# Mutating a nanobody against a bacterial HMA domain-containing protein

The target, an HMA domain-containing protein: MTTVTYSIPNISCNHCVHTITMELTDMAGVSSVEADMEGKQATISFEPPATETGIKELLTEINYPVAG

The starting nanobody, numbered sequentially along its chain: QVQLVESGGGLVQAGDSLRLSCAASGRTDSLSAMAWFRQAPGKEREFVAAIRLMSGITYYADSVRGRFTISKDNAKNTVNLRMNSLKSEDTAIYYCAAADRRTTTRARDEEKYNYWGQGTQVTVSS

All structures and binding outcomes here are computed predictions, and none has been measured.

## Step 1: S32→K

What does lysine do at position 32, in the nanobody's CDR1 loop? The variant ranks lower than the starting design, which remains the template for further mutations. S32 only grazes the target's D26. Lysine might seem a natural partner for that acid, but the complex can no longer be modelled with confidence, perhaps because the longer side chain fits poorly.

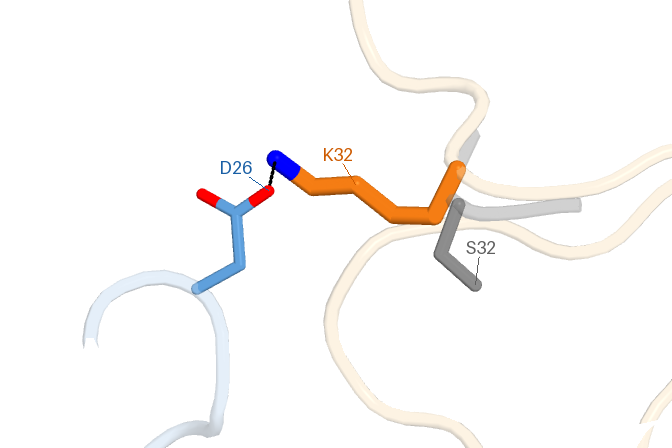
S32→K beside target D26, with the old side chain in gray, the new one in orange and target residues in blue. These views use one predicted model apiece and draw its polar contacts as dashes; the text goes by what most predictions agree on, which may be fewer bonds.

## Step 2: R101→A

How does the design fare with alanine at 101, in CDR3? It is predicted to bind more weakly, so R101 stays. The arginine lies against target D26, and without it no reliable pose emerges. Alanine probably offers too little surface, and it has no positive charge to complement the acid.

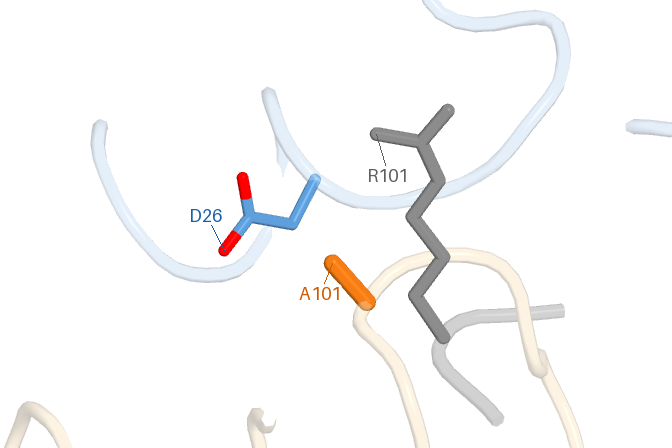
R101→A near target D26.

## Step 3: M54→K/R102→Y

What follows from lysine at 54 in CDR2, together with tyrosine at 102 in CDR3? This pair ranks higher and becomes the template. M54 simply rests against target D26, whereas K54 adds a salt bridge to it and also reaches M22. Y102 settles against target A28, a loop residue that R102 hardly meets. Charge pairing and closer nonpolar contact are both plausible gains, but their shares cannot be separated.

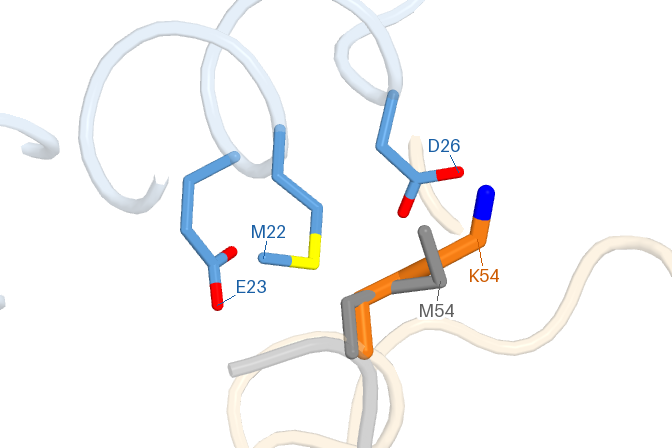
M54→K with target M22, E23 and D26.

## Step 4: R52→Q

What is the effect of glutamine at 52, in CDR2? Predicted binding is much weaker, and the template stands. R52 forms a salt bridge with target E23 and leans on I62, both in helices. Glutamine is polar but shorter and neutral, so it cannot supply that charge pair, and the variant's placement is uncertain.

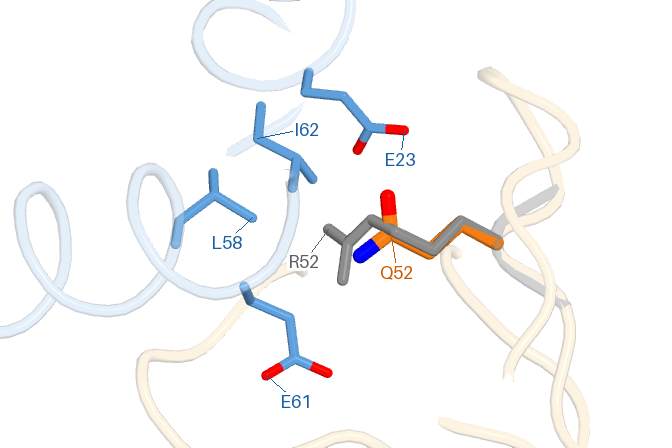
R52→Q, laid onto the template's pose, with target E23, L58, E61 and I62.

## Step 5: R52→F

And phenylalanine at the same position? It too ranks far below the template and is dropped. A nonpolar ring could in principle suit target I62, but it offers E23 neither charge nor hydrogen bonds. No dependable pose is found, suggesting that bulk cannot substitute for arginine's chemistry.

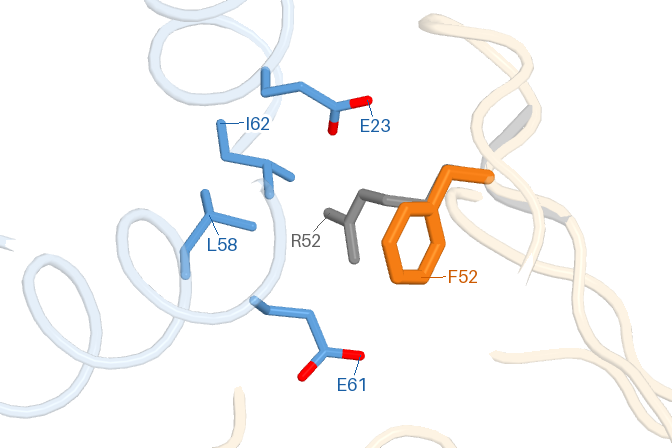
R52→F, overlaid on the template's pose, among target E23, L58, E61 and I62.

## Step 6: R52→S/Y59→N

What happens with serine at 52 and asparagine at 59, both in CDR2? The result is a much poorer predicted binder, with no trustworthy pose, and is set aside. Besides removing the charge that pairs with target E23, it takes away Y59, which lies against target E61 and hydrogen-bonds to its backbone. Given steps 4 and 5, losing R52 could be enough, so N59 is hard to judge.

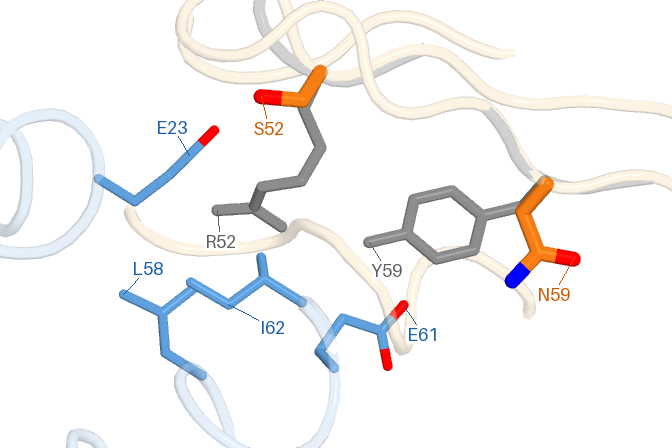
R52→S/Y59→N, placed on the template's pose, with target E23, L58, E61 and I62.

## Step 7: K54→Q/R106→Y

How do glutamine at 54 and tyrosine at 106, in CDR3, compare with the template? They rank far lower, and neither is kept. K54 touches target M22 and pairs with D26, while R106 just brushes E61. The variant cannot be placed confidently. Removing positive charges that face an acidic surface is a plausible cause, though either mutation could dominate.

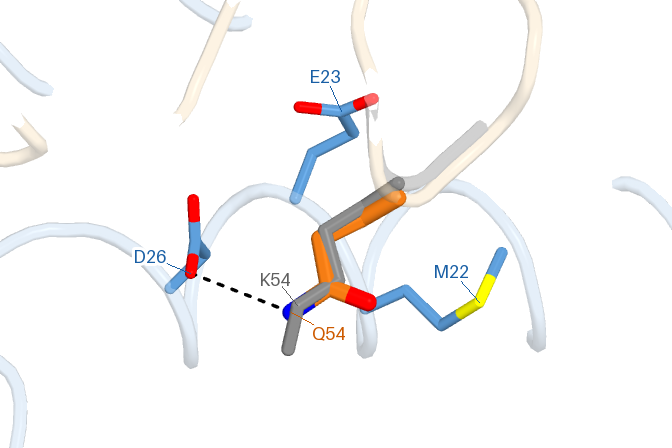
K54→Q near target M22, E23 and D26.

## Step 8: T105→W

What does tryptophan do at 105, in CDR3? The design is predicted to bind much more tightly and becomes the template. T105 has no lasting contact with the target, whereas W105 lies against E61. Its broad ring probably covers the nonpolar stem of the glutamate, adding buried surface. The gain comes even though R52 loses touch with target I62 and K54 loses its salt bridge to D26.

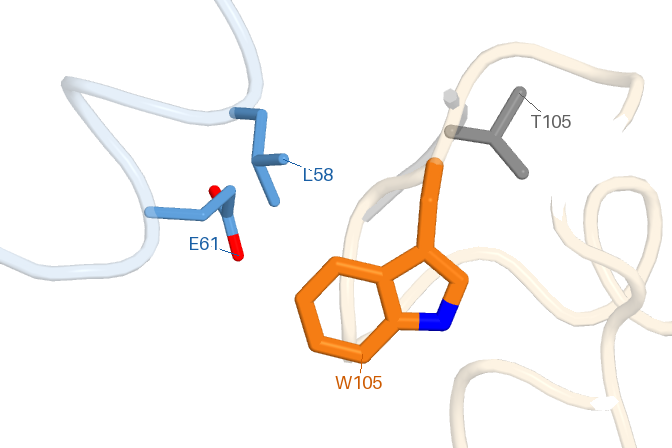
T105→W beside target L58 and E61.

## Step 9: T103→S

What comes of trimming threonine to serine at 103, also in CDR3? This is a better predicted binder, and S103 is carried forward. Neither residue touches the target consistently, so contacts do not explain the gain. Losing the branching methyl group might let the loop settle more easily.

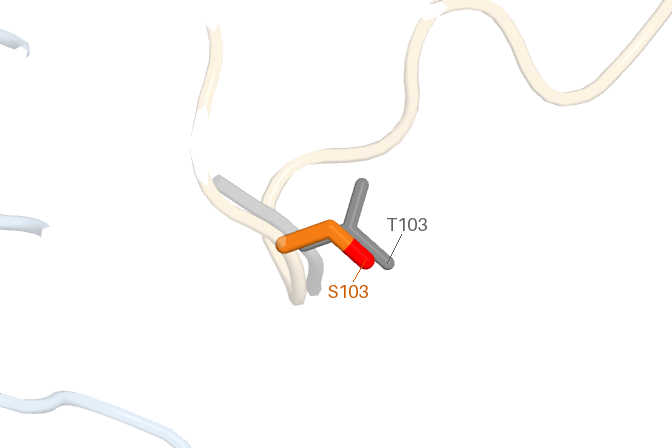
T103→S, with no target residue close enough to be drawn.

## Step 10: Y102→R/W105→T

What if positions 102 and 105 return to their starting residues? The design ranks far lower, so Y102 and W105 remain. R102 only skims target A28 and P49. T105 gives up the contact with target E61, instead touching G54 and hydrogen-bonding to E57. Meanwhile the nanobody's T104 loses contact with G54, and R106 no longer lies against E61. A new hydrogen bond apparently cannot offset the lost packing, consistent with step 8.

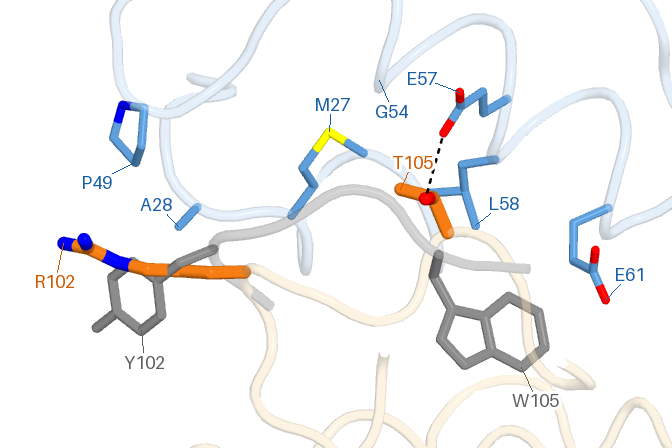
Y102→R/W105→T with target A28, P49, G54, E57 and E61 among the residues drawn.

## Step 11: K54→I/W105→Y

How does isoleucine at 54 fare alongside tyrosine at 105? Binding is predicted to be much weaker, and the template is unchanged. I54 keeps lysine's contacts with target M22 and D26 but carries no charge. Y105 meets target M27 and G54 instead of E61, and the backbone hydrogen bond that R101 makes with target A28 in the template disappears. The smaller ring may seat CDR3 differently, although the lost charge could also matter.

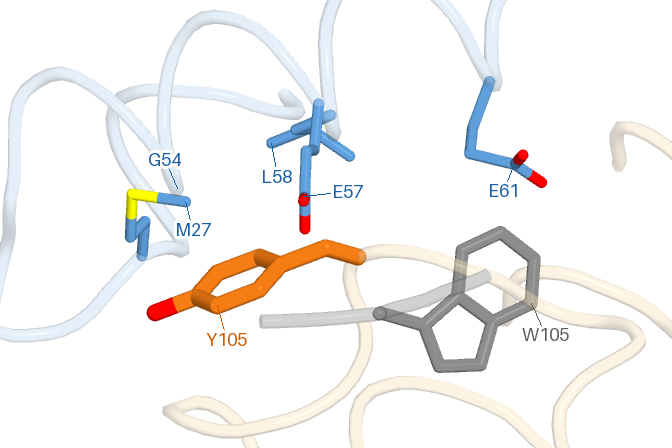
W105→Y with target M27, G54, E57, L58 and E61.

## Step 12: R52→Q

What does glutamine at 52 do now that W105 and S103 are present? Again it ranks far lower, and R52 is retained. In this template the arginine's only steady partner is target E23, yet replacing it still leaves the pose unresolved. That points to the salt bridge, more than the earlier I62 contact, as its main contribution.

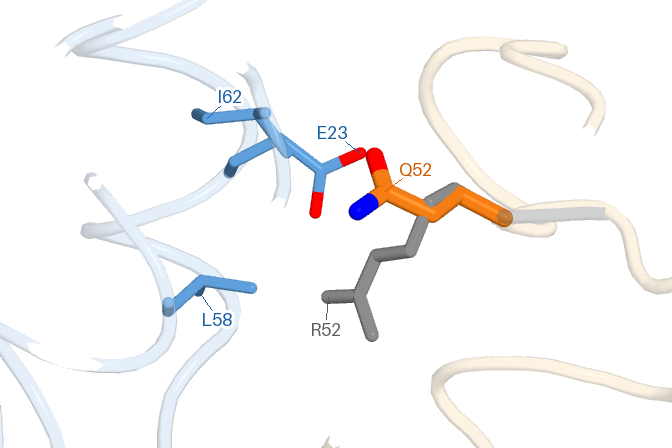
R52→Q, superimposed on the template's pose, with target E23, L58 and I62.

## Step 13: R106→Y

What does tyrosine at 106 do on its own? It makes a much poorer predicted binder and is not adopted. R106 now forms a salt bridge with target E57 and rests against E61. Y106 touches both and hydrogen-bonds to E57, but the charge pair is gone, as is the contact between the nanobody's T104 and target G54. A cation seems to suit these glutamates better than a neutral ring, which may also bear on step 7.

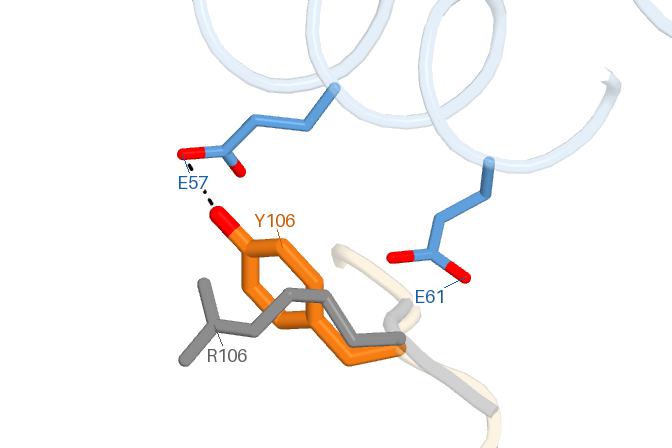
R106→Y beside target E57 and E61.

## Step 14: Y59→R/Y102→F

Where do arginine at 59 and phenylalanine at 102 leave the design? It ranks lower, so both tyrosines stay. R59 preserves the hydrogen bond to the backbone of target E61 and trades ring packing for a salt bridge. F102 contacts target A28 just as tyrosine does. The cost may lie in the missing ring at 59 or the missing hydroxyl at 102; either way, an added salt bridge does not guarantee a gain.

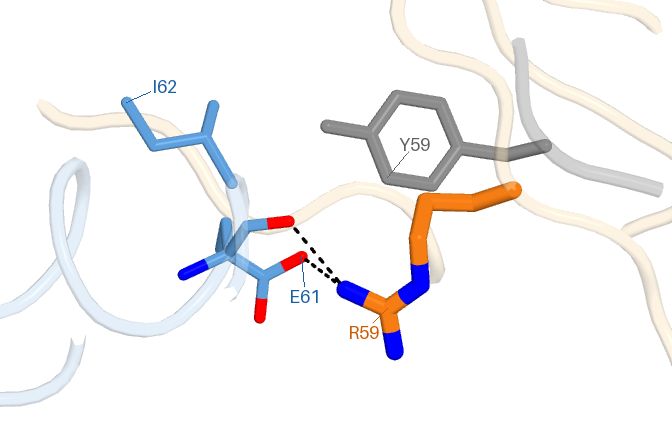
Y59→R near target E61 and I62.

## Step 15: L31→R/R101→N

What about arginine at 31, in CDR1, with asparagine at 101? The variant is predicted to bind far more weakly and is discarded. R31, like leucine, only grazes target D26. N101 keeps the hydrogen bonds that R101 makes to the backbones of target D26 and A28, but lies against A28 instead of D26. The nanobody's Y102 loses contact with A28, and T104 with G54. Together with step 2, this suggests that arginine's length and charge help position CDR3, though R31 may share responsibility.

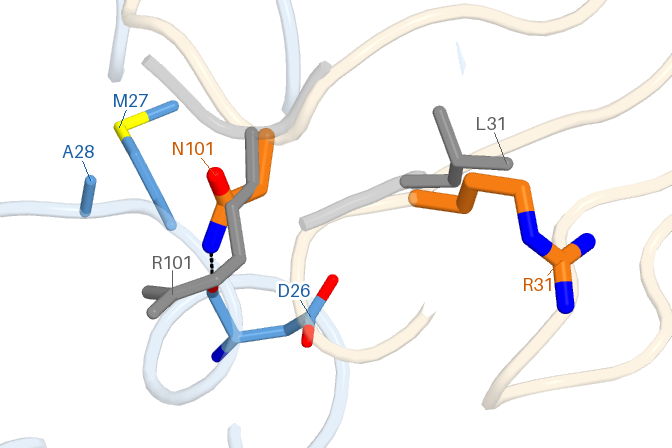
L31→R/R101→N with target D26, M27 and A28.

## Step 16: Y59→F/D100→S

How does phenylalanine at 59 combine with serine at 100, in CDR3? The pair is predicted to bind more tightly and becomes the template. F59 still lies against target E61 but lacks the hydroxyl that bonds to its backbone, so that bond appears dispensable here. Position 100 makes no steady target contact as either residue. Removing its negative charge may ease repulsion from the acidic target, but neither mutation is tested alone.

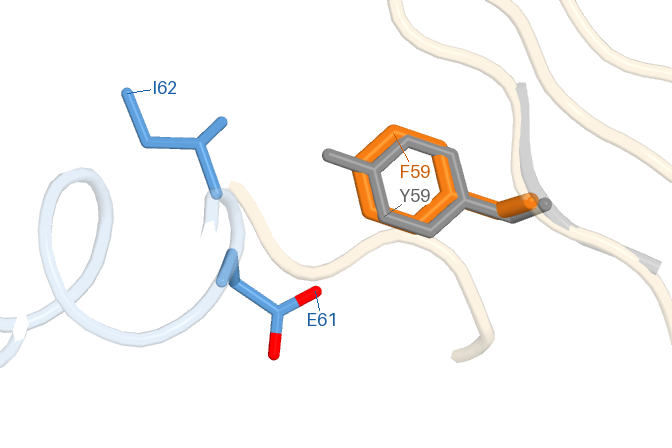
Y59→F beside target E61 and I62.

## The resulting design

The best design carries M54→K/Y59→F/D100→S/R102→Y/T103→S/T105→W. It ranks far above the starting nanobody, and its interface is predicted with confidence.

Its sequence is: QVQLVESGGGLVQAGDSLRLSCAASGRTDSLSAMAWFRQAPGKEREFVAAIRLKSGITFYADSVRGRFTISKDNAKNTVNLRMNSLKSEDTAIYYCAAASRYSTWRARDEEKYNYWGQGTQVTVSS

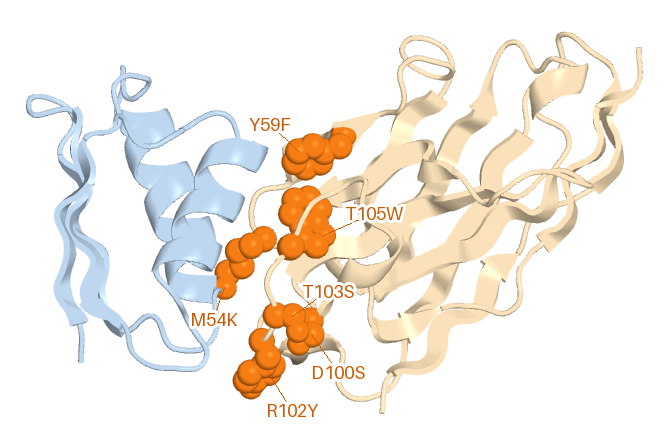
The whole final complex, with the target in pale blue, the nanobody in pale orange and side chains that differ from the start as orange spheres.

## What this target wants from a binder

The predictions favor positive charge placed against specific acids on the target's helices. The nanobody's R52 pairs with E23, supported by hydrogen bonds from S55, and R106 pairs with E57. R101 lies along target D26 and hydrogen-bonds to the backbones of D26 and A28. K54 contacts target M22 and D26, though without a salt bridge in the final model.

They also favor broad nonpolar surfaces beside those charges. Tryptophan at 105, the clearest gain from a single mutation, covers target L58 and E61 in the final model. F59 also meets E61, as does a backbone hydrogen bond from A107, while I57 rests on target I62 and Y102 on target A28. Serines at 100 and 103 accompany gains without steady target contact, though only S103 is tested alone.

The models argue against neutral replacements for R52, R101 or R106, and against smaller residues at 105, although those appear only in paired mutations. Positive charge is not favored everywhere: lysine at 32 ranks lower, as do the variants that introduce arginine at 31, 59 or 102.